# Side-chain changes in an antibody Fv against an Enterobacterales prophage protein

The surface covered by the binder comprised two helical stretches of an Enterobacterales prophage protein and the loop between them, with hydrophobic, acidic and basic side chains close together. Nothing was measured at the bench; all structures and outcomes were computational predictions.

Target sequence: MSHLQLIDATCQVEQAQAVLSLWLERTTKDSDPDLPRLLGSIITLLNGVPEAMSEADSALHDYAMREIKESKS

Starting Fv: VH: EVQLQQSGAELVKPGASVKLSCKASGYTFDDYNMHWVKQRPGQGLEWIGLIIPYKDFAYYNEKFKTRATLTVDKSSSTAYMQLSSLTSEDSAVYYCARVYYDDYPHSLDVWGTGTTVTVSS VL: QIVLTQSPALMAASPGEKVTITCSVSSSISFSYVHWYQQKSETSPKPWIYGTSNLVSGVPIRFSGSGSGTSYSLTISSLEAEDAATYYCQQSRNLPVTFGGGTKLEIK

The predicted pose of the binder on its target:
């Protein structure tokens, strides 16, 4: 079974944040008047998500290392 | 020449609000986004938010979102930042800065003169 | 958000020395989105280097910038007294915009 690793998923979210951030600052005068608000809403929804994923990844690593160490003793 | 002239120093009490201005000259105001940056004494730079003048749309750092309001007056080429519920943590120099688009995205190519805000009892 | 970590926070060097200031970025980003500012006491930050390696007009050629991925640097090939300042790196790829904590460069 193939799964997206948590560190790779974190990178993908950060890349999405980058696309949205760059798009927001480059909206044109002719674009939909609501486009900046829509982009900003998505950026806000993603704020803090990579940090939470990184913390979860660190916690899972720490737990796994403790299990390995305990099984060898 | 491109200039961002900011309003004069402010001495305010805790809990009050302040509205700072940033008058742009030497370029077409609507063509460039404006950012606002805070610098506490002896400390680094902290981003407050940006405003897109032609959309009259602002996006904020979450830390400031509930207390900061960015606006523009396109007819006077002036950007404003209002900060409410002031505390001593808000004592700082506040800068406006223009975004450069031509060669590399989003560098802050022109900085305002800065406005010192002092919050004291 | 993307965290920028500058090193060292404070340094001193003699005129004529080579100085290197580093900026570590929490996620790999394109060099196009890394910029540097010089700030002297009581003045606004000044654009110094944009897109990692492009000198702002008027910046002395003794300054250079390099880097990719998560590691960036500003180098002064031969330090001069007028270079005493605080230098900040900045990333512009992701909102919120973030800055490094600054490197204060003093002359011995």

Binder residues are prefixed HC (heavy chain) or LC (light chain) and numbered sequentially along each chain, not by an antibody scheme. Unprefixed residues belong to the target. The starting design served as the first running best.

## HC F57Y + LC V97K

Against the target, HC F57Y + LC V97K made for a better predicted binder and became the running best. In CDR-H2, HC Y57 kept the phenylalanine's packing against L24, P36 and R37 and added a hydrogen bond to the P36 backbone. In CDR-L3, where valine had made no steady contact, LC K97 formed a salt bridge with E25. These additions apparently outweighed the loss of hydrogen bonds from HC Y54 to T28 and from HC K55 to T28 and S31.

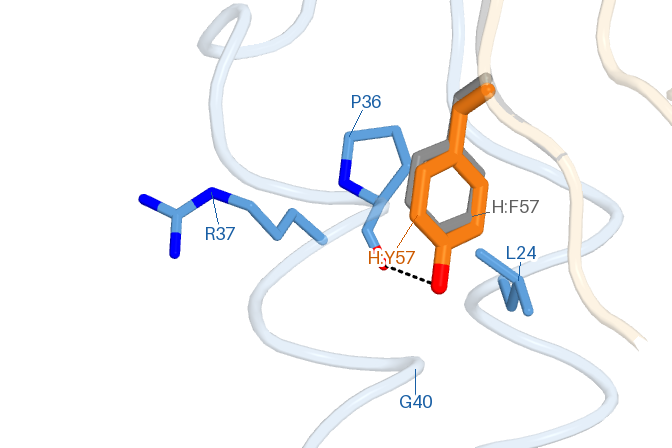
HC F57Y beside L24, P36, R37 and G40, with the old side chain gray, the new one orange and target residues blue. Dashes in these pictures mark polar contacts in a single prediction; some don't hold up in repeat predictions, and the text doesn't count them.

## HC Y101F + LC L95P

Following HC Y101F + LC L95P, the Fv was predicted to bind far more weakly, and no reliable pose emerged. HC Y101 in CDR-H3 had only grazed E25, R26 and T28, whereas LC L95 had packed against S21 and hydrogen-bonded to it through the backbone. Proline lacks an amide hydrogen and may have distorted CDR-L3, although loss of the tyrosine hydroxyl could also have contributed.

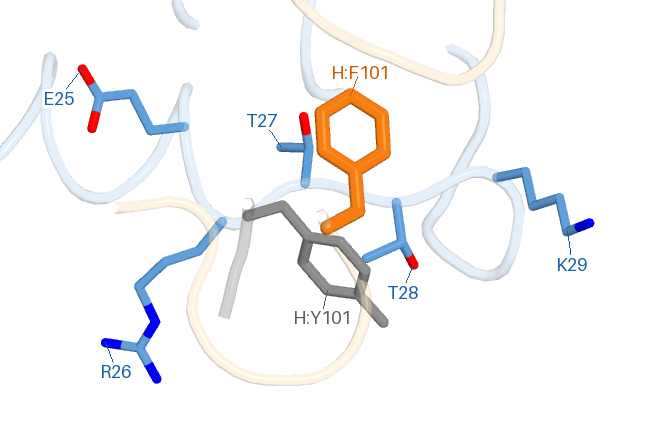
HC Y101F with E25, R26, T27, T28 and K29.

## HC D102W + LC N94I + LC L95F

HC D102W + LC N94I + LC L95F was assessed as a predicted loss. HC W102 found no steady partner, giving up the aspartate's marginal contact with R26. LC I94 packed against E14, Q17 and A18 but lacked the asparagine's hydrogen bond to the E14 backbone. LC F95 retained S21 and also reached L24, E25 and I43. The broader packing perhaps failed to compensate for removing polar groups near charged target residues.

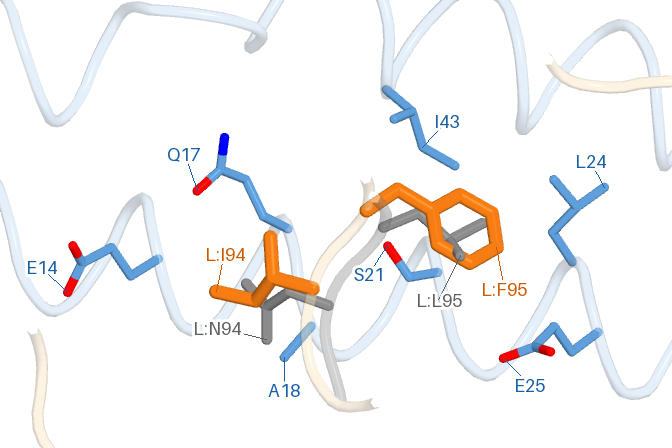
LC L95F and LC N94I with E14, Q17, A18, S21, L24, E25 and I43.

## HC D31K + HC Y59N + HC H106R

With HC D31K + HC Y59N + HC H106R in place, the modelled binder underperformed the running best. Charge reversal at HC 31 removed a salt bridge with K29. HC N59 kept only L24 from the tyrosine's patch of L24, G40 and I43. HC R106 formed a salt bridge with E25, but left L22 and brought positive charge close to R26. HC H35 lost its hydrogen bond to E25, while HC K65 gained one to T44.

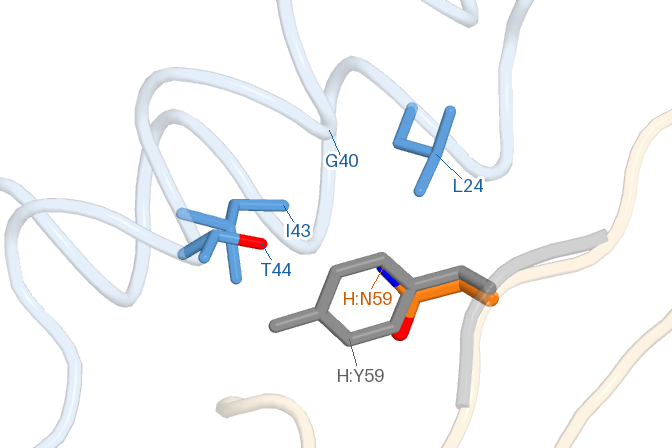
HC Y59N with L24, G40, I43 and T44.

## HC Y54V + HC Y57E

HC Y54V + HC Y57E made for a much worse predicted binder, which could not be placed with confidence. HC Y54 had rested on T28 and K29, and HC Y57 on L24, P36 and R37. Removing both rings probably deprived CDR-H2 of much of its packing, whatever attraction glutamate might have offered R37.

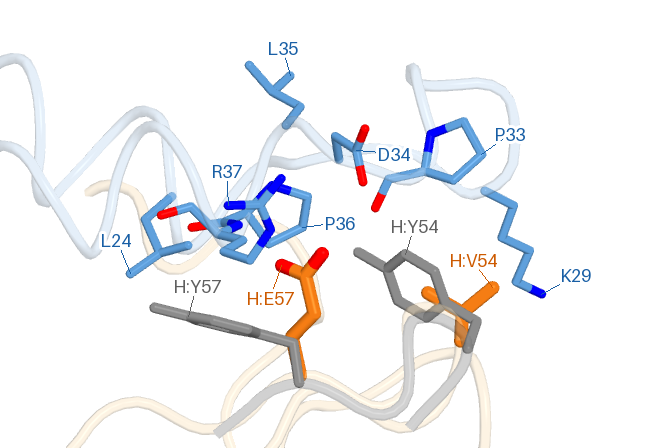
HC Y57E and HC Y54V, overlaid on the earlier design's pose, near L24, K29, P36 and R37.

## LC S27T + LC S92D + LC R93K

Following LC S27T + LC S92D + LC R93K, computed binding was weaker. LC T27 preserved the hydrogen bond to E14, and LC K93 the packing against A18. LC D92, however, replaced a barely engaged serine with a negative charge near E25. HC H35 lost its bond to E25, and HC H106 its packing against L22 and E25. Repulsion was a plausible cause, evidently not offset by new contacts from HC Y54 and LC N94.

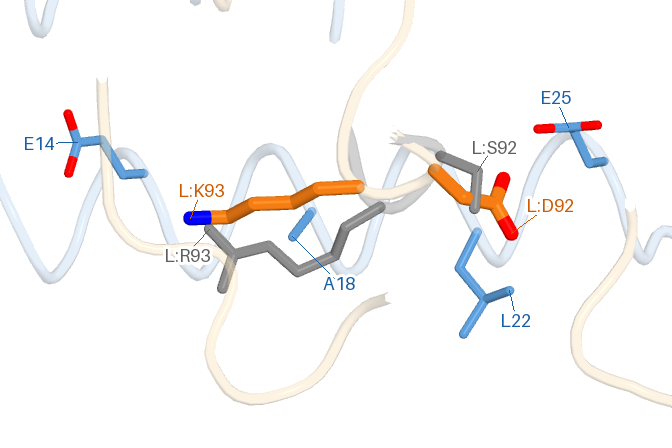
LC R93K and LC S92D with E14, A18, L22 and E25.

## HC L50N + LC N94Y

The predicted verdict on HC L50N + LC N94Y was a large loss, with no dependable model of the complex. HC L50 had packed against E25, while LC N94 had touched A18 and bonded to the E14 backbone. Either a less hydrophobic surface beside E25 or a rigid ring against the helix could have been responsible.

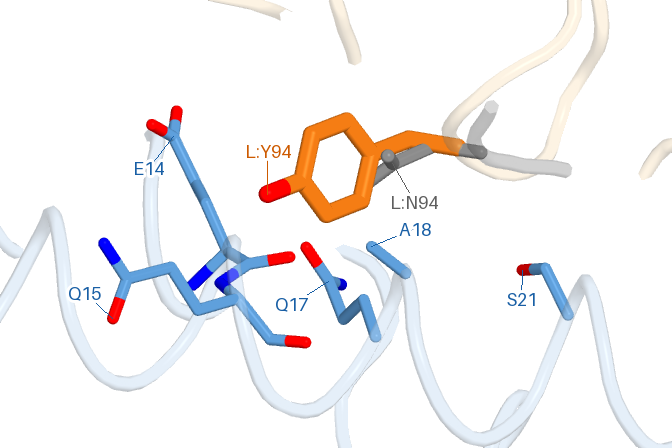
LC N94Y, overlaid on the earlier design's pose, with E14, Q15, Q17, A18 and S21.

## HC Y59L + LC K97R

With HC Y59L + LC K97R in place, the binder was predicted to fall far short of the running best, and its pose was uncertain. Leucine may have covered L24, G40 and I43 less well than tyrosine. Arginine kept the charge that had paired with E25, but its broader head may not have fitted the lysine's site.

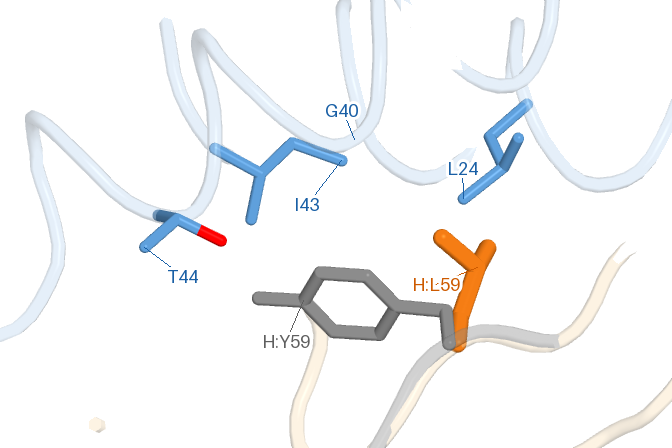
HC Y59L, overlaid on the earlier design's pose, with L24, G40, I43 and T44.

## HC K55F + LC R93Y + LC N94R

HC K55F + LC R93Y + LC N94R made for a better predicted binder and became the running best. HC K55 had touched P36 and bonded to the S31 backbone; phenylalanine instead spread across T27, T28, S31, P33 and P36, where threonine methyls and proline rings offered nonpolar surface. LC Y93 still packed against A18. LC R94 exchanged the asparagine's backbone bond for a salt bridge with E14, and both packed against and hydrogen-bonded to Q17. LC S27 lost its bond to E14.

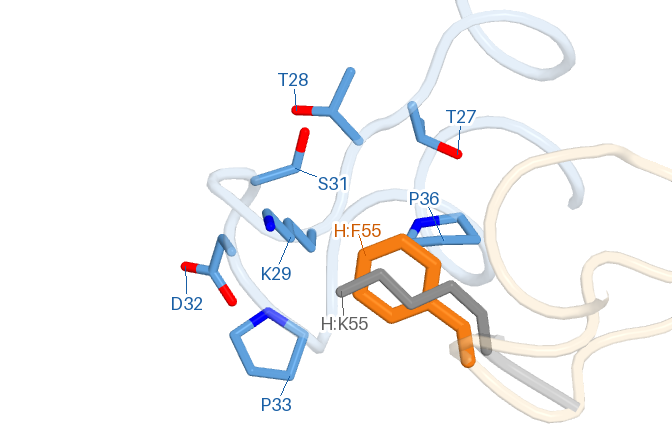
HC K55F with T27, T28, K29, S31, D32, P33 and P36.

## HC F55K + LC K97P

Following HC F55K + LC K97P, the Fv was expected to bind much more weakly. The restored HC K55 hydrogen-bonded to T28, S31 and D32 but retained only P36 from the ring's packing. LC P97 abandoned the E25 salt bridge, and HC Y101 and HC H106 no longer packed against R26. Since earlier running bests had tolerated HC K55, the proline probably contributed substantially.

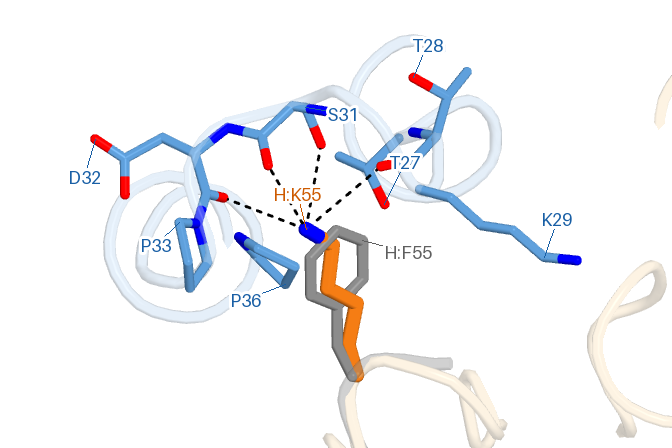
HC F55K with T27, T28, K29, S31, D32, P33 and P36.

## HC I52E + LC Y33V + LC Y93W

HC I52E + LC Y33V + LC Y93W registered as a predicted loss. HC E52 gained a hydrogen bond to T27, where isoleucine had only brushed L24, T27 and P36. LC V33 lost the tyrosine's contact with L22, although LC W93 and LC F31 now reached that residue. E25 lost hydrogen bonds from HC H35 and HC H106 and packing from HC L50, suggesting that the added acid had disturbed its surroundings.

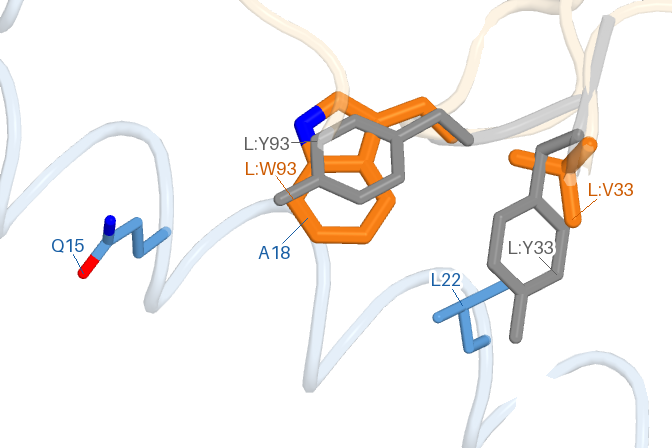
LC Y93W and LC Y33V with Q15, A18 and L22.

## HC Y57D + HC V99L + LC K97S

With HC Y57D + HC V99L + LC K97S in place, the binder appeared in the model to trail the running best. HC D57 kept P36 and R37 but lost L24, and LC S97 made no steady contact. HC L99 packed against E25, which valine had scarcely reached, but this presumably could not replace the lost salt bridge and ring.

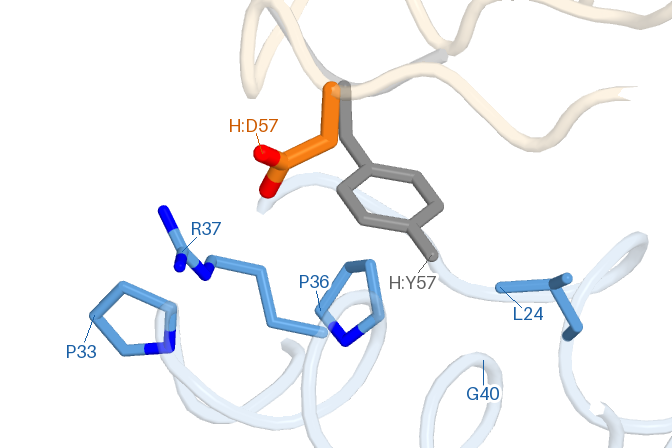
HC Y57D with L24, P33, P36, R37 and G40.

## HC I52F + HC Y57L + LC R94N

HC I52F + HC Y57L + LC R94N made for a worse predicted binder. HC F52 packed against L24 and P36, while HC L57 lost L24. LC N94 bonded to the A18 backbone but surrendered the E14 salt bridge and the Q17 hydrogen bond. HC H35 and HC H106 also lost their bonds to E25, and HC Y101 its packing against R26. The new ring seemed insufficient to repay these losses.

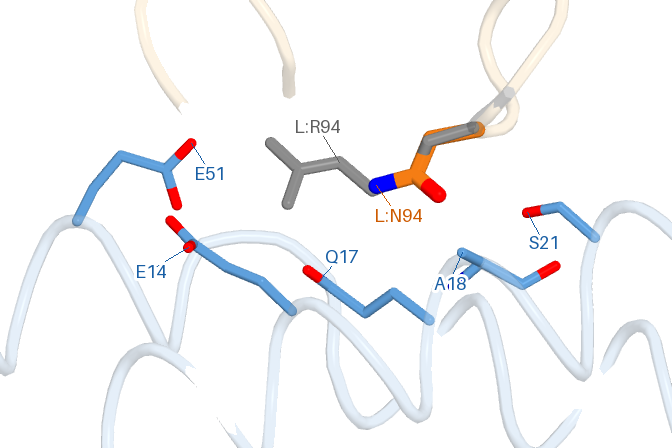
LC R94N with E14, Q17, A18, S21 and E51.

## HC I52K + HC Y101Q + HC H106L

Following HC I52K + HC Y101Q + HC H106L, the Fv was predicted to bind more strongly and became the running best. Replacing the loosely engaged isoleucine, HC K52 hydrogen-bonded to the backbones of L24, E25 and T27 and to the T27 side chain. Its ammonium group plausibly suited the carbonyls exposed at the helix end. HC Q101 gave up the tyrosine's contacts with E25 and R26 and packed against T28, as did HC D102. HC L106 kept the packing against L22 and E25, without the histidine's hydrogen bond or R26 contact. The individual contributions were not separated.

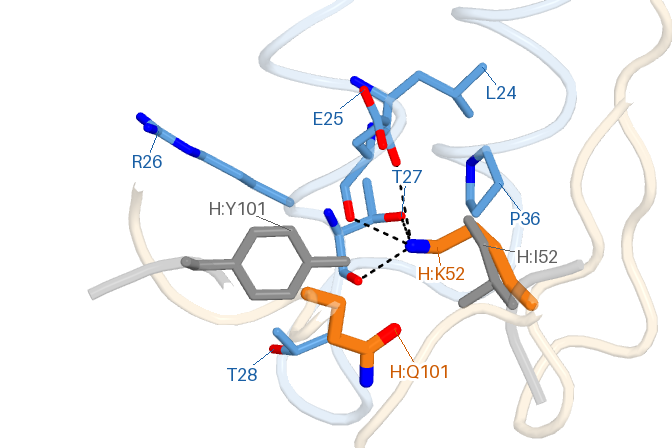
HC I52K and HC Y101Q with L24, E25, R26, T27, T28 and P36.

## HC F55T + HC V99T + LC V34L

The computed verdict on HC F55T + HC V99T + LC V34L was a large loss. None of the new residues contacted the target steadily. HC V99 had hardly touched E25 and LC V34 had lacked a partner, so the likeliest cause was removing the HC F55 ring from T27, T28, P33 and P36. LC R94 also stopped packing against E14, and effects within the Fv could not be excluded.

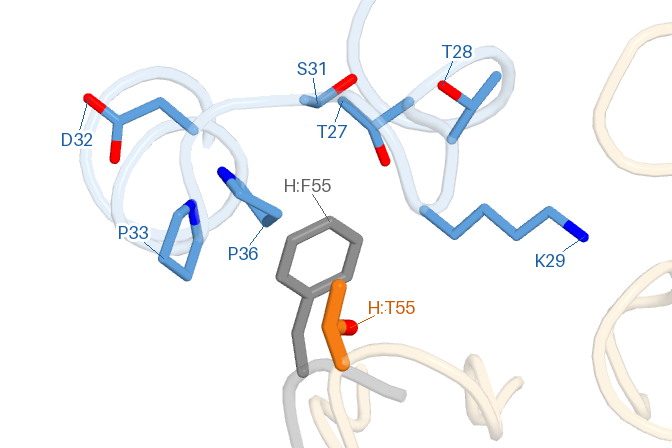
HC F55T with T27, T28, K29, S31, D32, P33 and P36.

## HC K52Q + HC F55Y + LC K97Y

With HC K52Q + HC F55Y + LC K97Y in place, the binder was predicted to underperform the running best. HC Q52 kept bonds to the L24 backbone and T27 side chain but lost those to the E25 and T27 backbones. HC Y55 preserved the ring's packing and bonded to the T28 backbone. LC Y97 replaced the E25 salt bridge with a hydrogen bond. HC L50, HC Q101 and HC D102 lost packing, while gains included an HC D31 salt bridge with K29. Neutralizing both lysines was the likely cost.

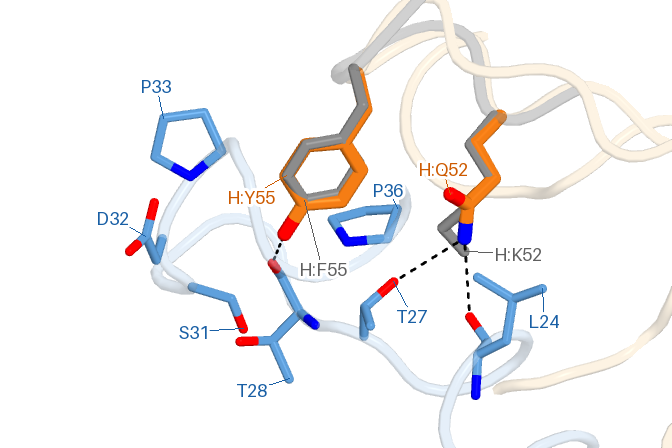
HC F55Y and HC K52Q with L24, T27, T28, S31, D32, P33 and P36.

## Final design and target preferences

The overall best design carried HC I52K + HC K55F + HC F57Y + HC Y101Q + HC H106L + LC R93Y + LC N94R + LC V97K. It was predicted to be far better than the start, with a confidently modelled interface.

Final Fv: VH: EVQLQQSGAELVKPGASVKLSCKASGYTFDDYNMHWVKQRPGQGLEWIGLIKPYFDYAYYNEKFKTRATLTVDKSSSTAYMQLSSLTSEDSAVYYCARVYQDDYPLSLDVWGTGTTVTVSS VL: QIVLTQSPALMAASPGEKVTITCSVSSSISFSYVHWYQQKSETSPKPWIYGTSNLVSGVPIRFSGSGSGTSYSLTISSLEAEDAATYYCQQSYRLPKTFGGGTKLEIK

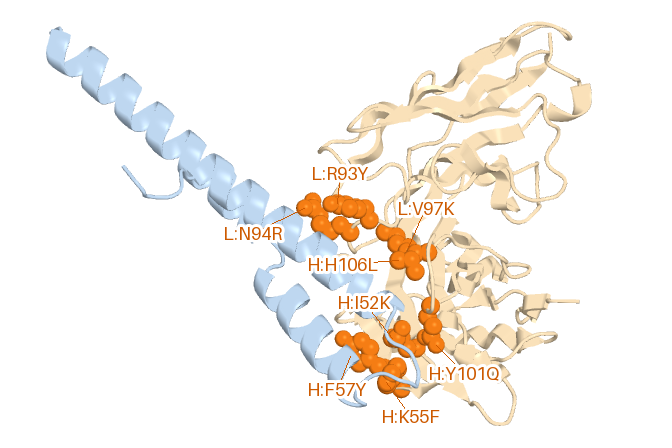
The final complex, with the target pale blue, the binder pale orange and side chains differing from the start as orange spheres.

Because every mutant combined changes, preferences at single positions remained inferences. The predictions favored three well-placed positive charges: lysine at LC 97 against E25, arginine at LC 94 against E14 and Q17, and lysine at HC 52 against the backbone from L24 to T27. They also favored aromatic CDR-H2 residues, with phenylalanine at HC 55 on the threonines and prolines, tyrosine at HC 57 on L24, P36 and R37, and tyrosine at HC 59 on L24, G40 and I43. Leucines at HC 50, HC 106 and LC 95 supplied packing around S21, L22 and E25.

The predictions disfavored mutants that added acid near E25, placed arginine at HC 106 beside R26, introduced proline at LC 95 or LC 97, or removed the CDR-H2 rings. Every mutant that replaced LC K97, even with arginine, was predicted to bind less well.